# Design review: a nanobody against U101-Liphistoxin-Lth1a_1

Target, U101-Liphistoxin-Lth1a_1 from Liphistius: MKTLLVMAAVISYFGVYPGKMTGGWKDCSPEESKIKDFAKAAASNISQSSNSLYHSKMFCVTNAKSQVVSGIKYKIVFEMGPTVCKKNKANINIESCEPLEYSHPQTCSITVWDQPWRSSTKFYFEPCTPHVENKCNRG

Starting nanobody, numbered sequentially along the chain: DVQLVESGGGLVQPGGSLRLSCAASESTFSKFHRAWYRQGPGEQRELVAVITSSGDAAYADSVKGRFTISRDNAKNMVYLLMSNLRPEDTAVYYCNRYSPGPWGQGTQVTVSS

Predicted starting complex, target first:
């Protein structure tokens, strides 16, 4: 296996770091569009499952962690809350709905297991925590 | 805007090796997971390998043990070391973020005897 060791040494020689096959949970940027998209999808599911007459939407992602497994797992924390848009109206673009003033957002956590090689994305929901101080810029 | 310049492709015999490079022009390079994709003739673009912002990597089953992804955050570079190449690896290879933005021109890899 000397050829493989030489190739590994060559990679290190160029000042690069070979990627690990797996790792534990580590912080990652909330700014990644897949993370925002996953959080928005989760917020839509939570909104549709609620008894409220108004749509709720994601305000921002506040924290994200990733773990390499078979694919990538994400732990995503985001704020969401009610908007002015009623659920009984058709053709609403929820993302353009203004947040309700003087409402309290909730903090929600999800885990997403994204396996693009298997065309599989699985969501795992934790209960949301109400009465959260607003950390997102709503307007 | 982000610009991606892939290089290092070429014609190689089966069993051979190539090292692909990707220069990314963005100030937030180190914050994002980075990936290599490929598109064979008449095929959809597919994810080949990903390296997280923290340096962990995952690979498509078809390339595990043969390909190694790496990154150099100081130089805004991503690399793909390909060894034991097969005709099935023939494709245009593209780098991007794991959540992809606009694509570069790619670099052609052709594995043929």
């Amino acid at each position: 296996m000397k050829t493989l060791l030489v190739m590994a040494a060559v990679i290190s020689y160029f000042g690069v770091y070979p990627g690990k096959m797996t790792g534990g949970w580590k912080d990652c940027s909330p700014e990644e569009s897949k993370i925002k998209d996953f959080a928005k999808a989760a917020a839509s599911n939570i909104s549709q499952s609620s008894n409220s007459l108004y749509h709720s939407k994601m305000f921002c992602v506040t924290n994200a962690k990733s773990q390499v497994v078979s694919g990538i797992k994400y732990k995503i924390v985001f704020e969401m809350g009610p908007t002015v848009c009623k659920k009984n109206k058709a053709n609403i673009n929820i993302e353009s709905c203004e947040p309700l003033e003087y409402s309290h957002p909730q903090t929600c956590s999800i885990t997403v297991w994204d396996q693009p090689w298997r065309s599989s994305t699985k969501f795992y929901f934790e209960p949301c925590t109400p009465h959260v101080e607003n950390k997102c810029n709503r307007g | 805007d982000v610009q991606l310049v892939e290089s290092g492709g070429g014609l190689v015999q089966p069993g051979g090796s190539l090292r692909l490079s990707c220069a990314a022009s963005e100030s937030t390079f180190s914050k994002f997971h980075r990936a290599w994709y490929r598109q064979g003739p008449g095929e959809q673009r597919e994810l080949v390998a990903v390296i997280t912002s923290s340096g962990d990597a995952a690979y498509a089953d078809s390339v595990k043990g043969r390909f190694t992804i790496s990154r150099d955050n100081a130089k805004n570079m991503v690399y793909l070391l390909m060894s034991n190449l097969r005709p099935e690896d023939t494709a245009v290879y593209y780098c991007n973020r794991y959540s992809p933005g606009p694509w570069g021109q790619g670099t052609q890899v052709t594995v043929s005897s």

All structures and binding outcomes described here are computed, not measured.

## 1. S53Y and G55F

The S53Y, G55F variant is predicted to perform far worse than the starting design. In the binder's CDR2, S53 grazes target D27 and C28, while G55 shares a backbone hydrogen bond with target K20. The variant has no reliable pose. Two aromatic rings may crowd this turn, but their effects cannot be separated. The starting sequence remains the working design.

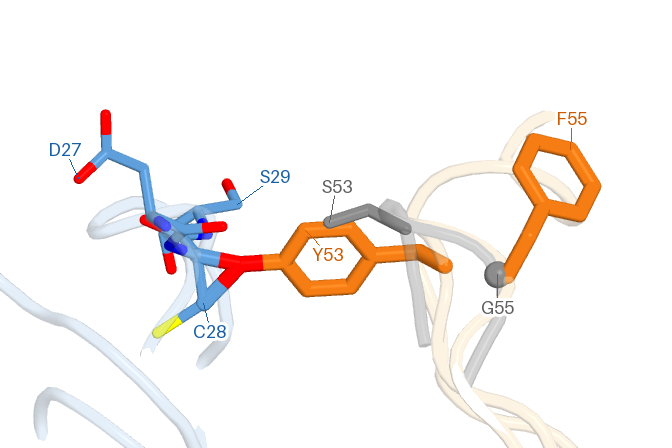
G55F and S53Y near target D27, C28 and S29, with old side chains gray, new ones orange and target residues blue. Here and below, any dashes link polar atoms that lie close in one sampled model; the text follows the consensus of the predictions, so the two can differ.

## 2. S54D, G55P and D56I

In short, the prediction for S54D, G55P and D56I is far worse. Binder S54 rests against target K26, and binder D56 forms a salt bridge with that lysine while touching target V68. No dependable complex emerges after the changes. Isoleucine cannot keep the charge pair and proline restricts the backbone, so either could contribute.

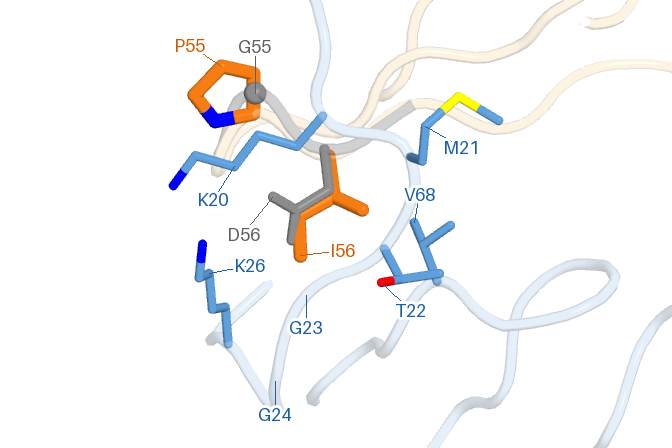
D56I and G55P, laid onto the working design's pose, near target K20, K26 and V68.

## 3. G55M and A57R

G55M with A57R is expected to make the binder far less potent. Binder G55 and A57 both bond to the backbone of target K20, and A57 also lies against target G19. Long side chains may not fit such a close approach, though the variant's placement is too uncertain to confirm this.

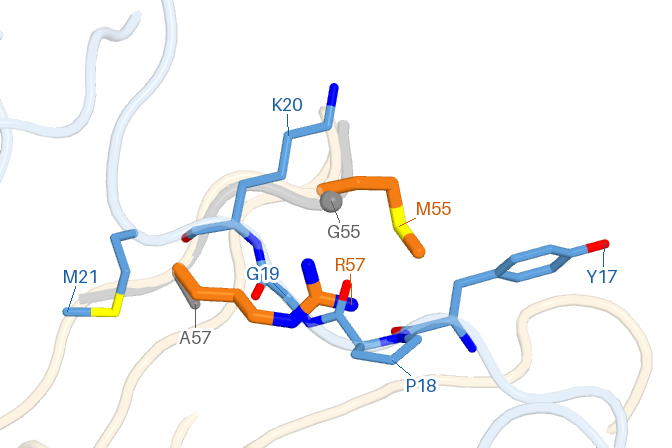
A57R and G55M, superimposed on the working design's pose, beside target Y17 through M21.

## 4. H33F, G55T and Y59F

For H33F, G55T and Y59F, the computed verdict is an improved binder. In CDR1, H33 touches target E32 and Y74 and hydrogen-bonds to target S66. Phenylalanine gives up that bond, keeps a backbone bond to E32 and fits against target C28, E32, S66, I72 and Y74. This partly hydrophobic patch plausibly suits a nonpolar ring.

Binder T55 retains the backbone bond to target K20 and reaches target Y17, while F59 touches target M21 as tyrosine does. Elsewhere, binder D72 gains target V16, and binder Y98 and S99 lose packing against target P116 and K34, respectively. No change can take sole credit, and all three enter the working design.

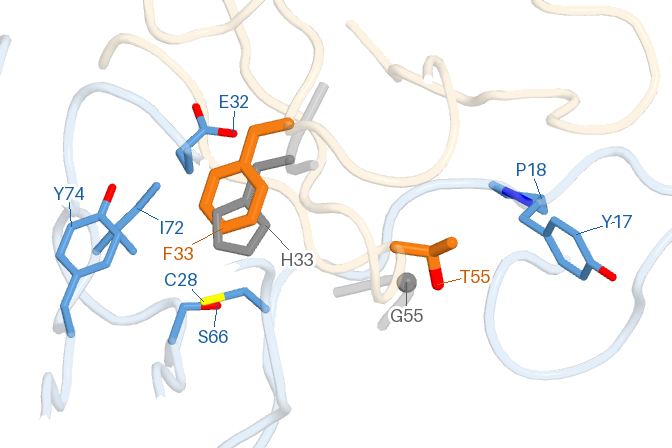
H33F and G55T with target Y17, C28, E32, S66, I72 and Y74.

## 5. D56Q and F59Y

The D56Q, F59Y variant is modelled as on par with the working design. Binder Q56 loses the salt bridge to target K26, but hydrogen-bonds to the backbone of target G24 and V68 and still lies against V68. Either ring at binder position 59 touches target M21. The new bonds may offset the lost charge pair. Neither change is kept.

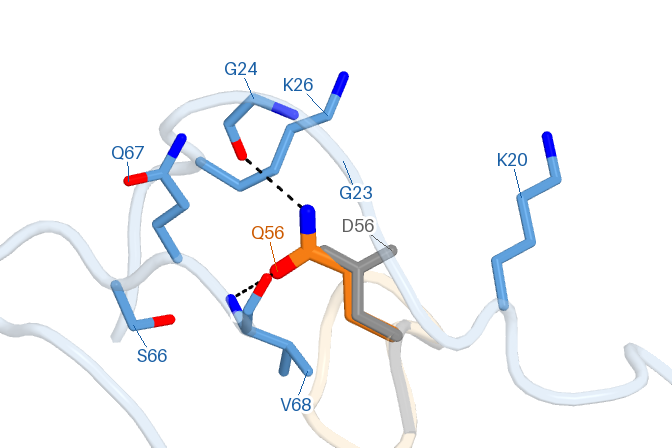
D56Q among target G24, K26 and V68.

## 6. F33W, D56S and A57S

The predicted result of F33W, D56S and A57S comes down to two words: far worse. The changes alter the binder ring beside target I72 and Y74, remove the acid paired with target K26, and add a hydroxyl near target G19. The variant cannot be placed with confidence. Tryptophan may be too large for the patch, but it is not tested alone.

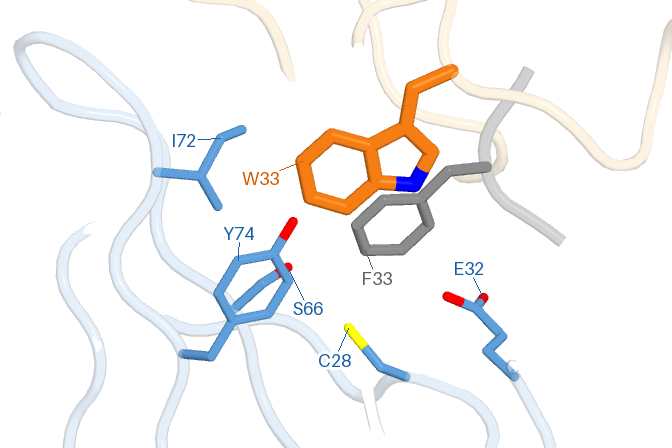
F33W with target C28, E32, S66, I72 and Y74.

## 7. F33V, S54E and T55I

F33V, S54E and T55I are predicted to leave the binder much less potent. In the working design, F33 covers the patch around target I72, S54 meets target K26 and T55 meets target Y17. No trustworthy pose shows what replaces these contacts. Valine may be too small to cover the same surface, and an acid near K26 does not rescue the combination.

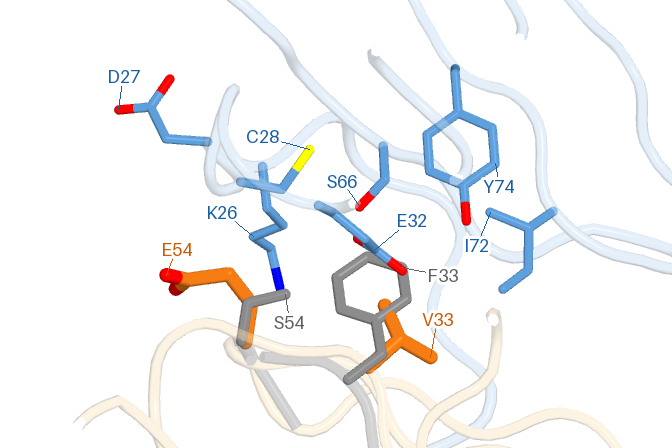
F33V and S54E near target K26, C28, E32, I72 and Y74.

## 8. I51P, S53L and A58P

On I51P, S53L and A58P, the modelled verdict is a severely impaired binder. Binder I51 contacts target G19, S53 brushes target D27 and C28, and A58 sits against target W117. The variant finds no convincing pose. Proline lacks a backbone NH, so two of them may disturb the strands flanking the CDR2 turn.

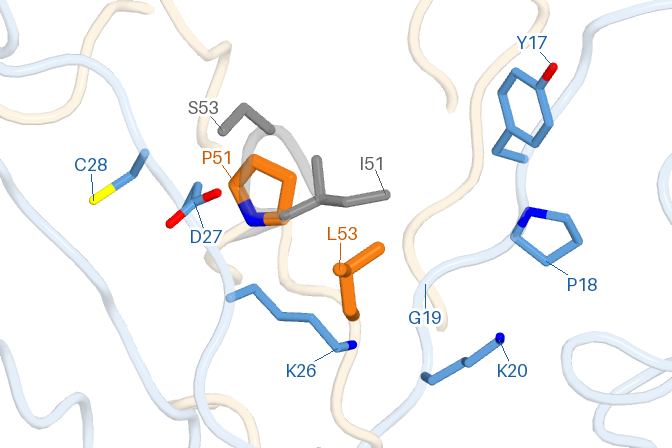
S53L and I51P, overlaid on the working design's pose, near target G19, D27 and C28.

## 9. A58I and Y98L

The A58I, Y98L variant performs far worse than the working design in prediction. Binder A58 touches target W117, while Y98 in CDR3 lies against target K34 and I72 and hydrogen-bonds to target D114. Leucine offers neither the ring nor the hydroxyl. That loss is a plausible cause, although the new contacts cannot be read reliably.

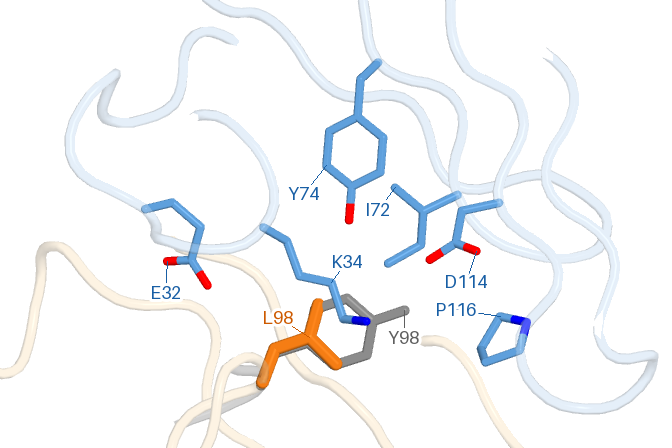
Y98L, laid onto the working design's pose, with target K34, I72, D114 and P116.

## 10. S53H and F59Y

In a word, the prediction for S53H with F59Y is worse. Where binder S53 only skims the target, H53 presses against target C28 and bonds to the backbone of target S29. However, binder residue 59 leaves target M21 and only grazes target W117. Binder I51 also loses target G19, and T55 loses target Y17 and K20. The local gain seems outweighed by losses along CDR2.

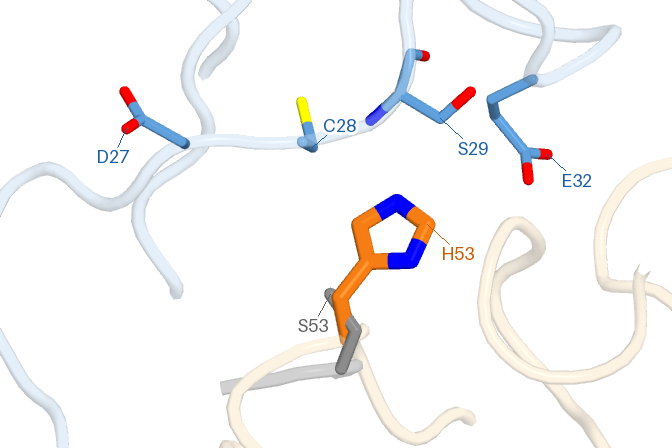
S53H beside target D27, C28, S29 and E32.

## 11. K31L, T55G and D56E

K31L, T55G and D56E are expected to weaken binding relative to the working design. Binder L31 touches target S29 just as lysine does. G55 loses its hold on target Y17 and K20, and E56 keeps target V68 but not the salt bridge to target K26. Binder F59 and S99 also lose target M21 and S33, respectively. These losses may add up, with no single change clearly responsible.

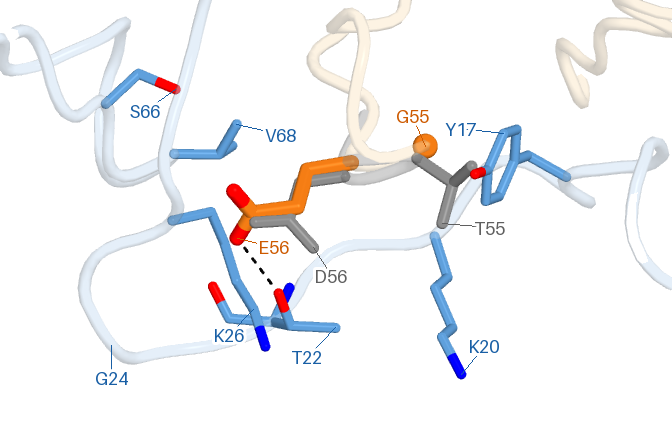
D56E and T55G with target Y17, K20, K26 and V68.

## 12. R34M and A58I

The computed verdict on R34M with A58I is an improved binder. Binder A58 reaches only target W117, whereas I58 nestles among target V68, G71, I72, P116 and W117. A larger, branched side chain appears to fill this hydrophobic hollow. Binder D56, Y98 and S99 gain packing against target K26, P116 and K34, respectively, though Y98 loses target I72 and S99 loses its bond to the K34 backbone.

Binder residue 34 has no steady target contact before or after, but an indirect effect is possible. Both changes join the working design. The presence of A58I here also points toward Y98L as the liability in variant 9.

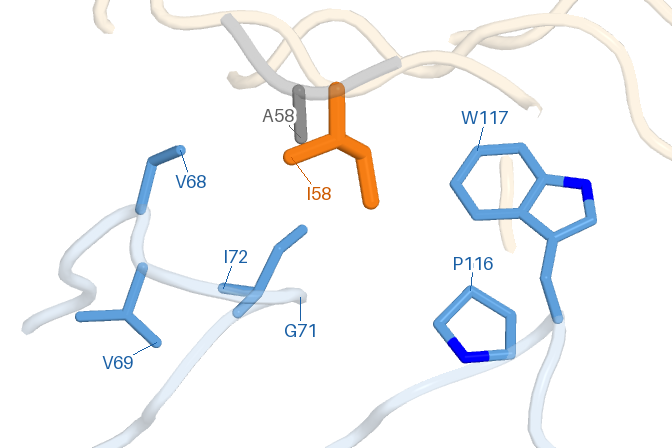
A58I among target V68, G71, I72, P116 and W117.

## 13. V50F, S54Y and F59I

The V50F, S54Y, F59I variant is predicted to fare far worse than the working design. Binder V50 and F59 make only glancing contact with target I72 and W117, respectively, and S54 rests on target K26. The variant has no well-defined pose. A light contact need not mean spare room, and the new rings may crowd the interface.

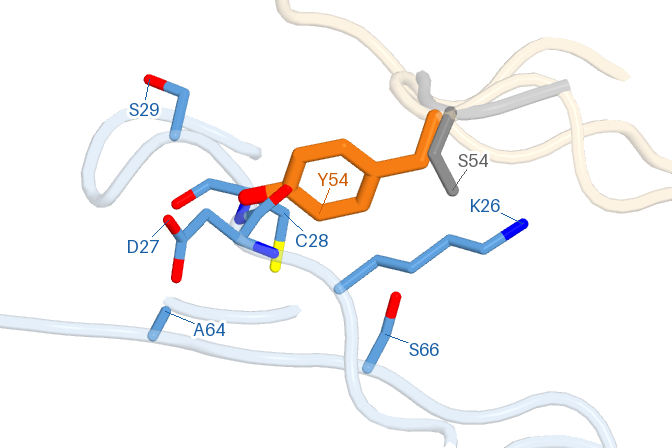
S54Y, superimposed on the working design's pose, near target K26, D27, C28 and S66.

## 14. F33H, I58A and F59Y

Summed up briefly, the prediction for F33H, I58A and F59Y is far worse. These reversions remove the binder's phenyl ring beside target Y74 and its isoleucine between target V68 and W117, and add a hydroxyl at lightly engaged position 59. No credible pose remains. This fits a leading role for F33 and I58 without isolating either.

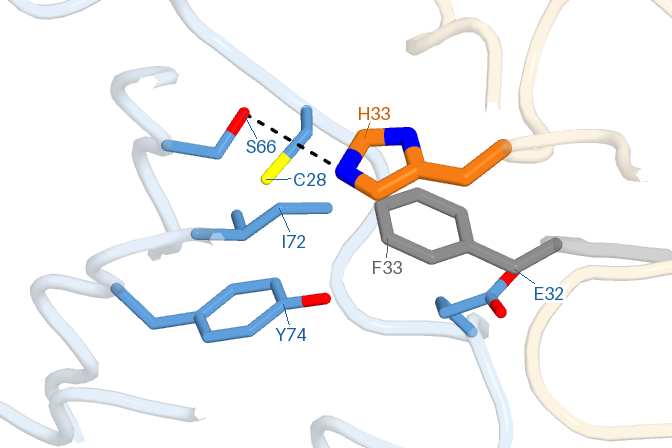
F33H with target C28, E32, S66, I72 and Y74.

## 15. I58L and Y98F

I58L with Y98F is expected to render the binder far less potent. Leucine changes the branching of the side chain facing target V68, I72 and W117, while phenylalanine lacks the hydroxyl for bonding to target D114. Although both changes are conservative, the variant cannot be placed reliably. Exact shape, that hydrogen bond or both may matter.

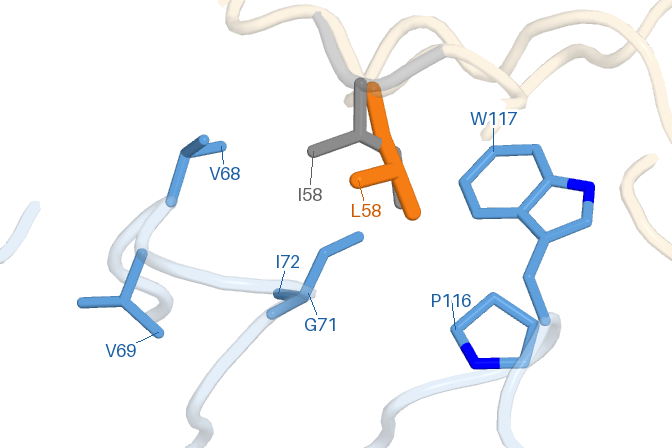
I58L, overlaid on the working design's pose, with target V68, I72, P116 and W117.

## 16. D56E, A57M and S99Y

For D56E, A57M and S99Y, the predicted verdict is an improved binder. Binder S99 touches target S33 and K34 and hydrogen-bonds to target D37. Y99 keeps all of this and also lies against D37, plausibly covering more of the helix. Binder E56 retains target V68 but loses target K26, and residue 57 only brushes V68 before and after.

The pose shifts: binder F32 gains target E31 and Y98 regains target I72, while binder K31 loses target S29 and I58 loses target P116. S99Y offers the most visible explanation, but it is not isolated. All three changes are kept.

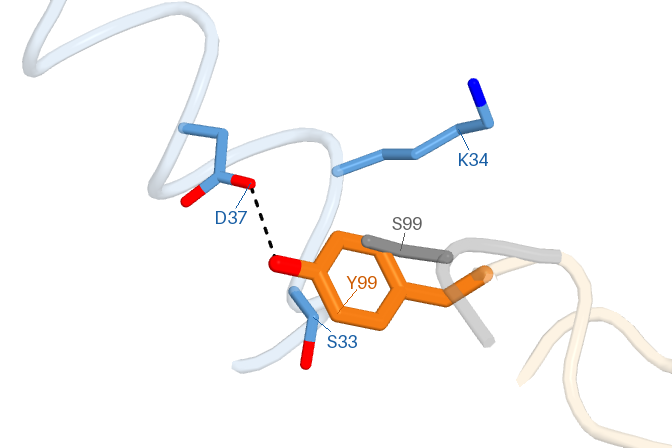
S99Y beside target S33, K34 and D37.

## What this target wants

Variant 16 is the best design overall, predicted to bind far better than the start, with a confidently modelled interface. It carries H33F, R34M, G55T, D56E, A57M, A58I, Y59F and S99Y.

Final sequence: DVQLVESGGGLVQPGGSLRLSCAASESTFSKFFMAWYRQGPGEQRELVAVITSSTEMIFADSVKGRFTISRDNAKNMVYLLMSNLRPEDTAVYYCNRYYPGPWGQGTQVTVSS

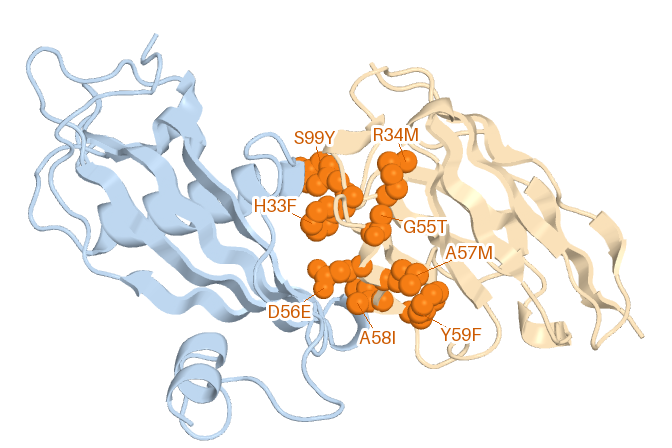
The whole final complex, with the target pale blue, the binder pale orange and side chains that differ from the start as orange spheres.

The predictions favor a closely fitted hydrophobic center. Binder position 33 suits phenylalanine against target C28, I72 and Y74, and position 58 suits isoleucine against target V68, I72 and W117. Binder framework residues L47 and A60 also meet W117, while binder F32 covers target E31 and E32.

In CDR3, they favor rings that can also hydrogen-bond: Y98 to target D114 and Y99 to target D37, alongside a bond from binder R97 to target S33. Binder position 56 appears more tolerant. Aspartate, glutamine and glutamate all reach target V68, and the salt bridge to target K26 seems dispensable. The early contacts with target V16 through M21 are absent from the final interface.

The predictions disfavor prolines in CDR2, larger residues at binder positions 53 and 54, and replacement of F33, I58 or Y98, even by close relatives. Every variant combines changes, so each of these preferences remains an inference.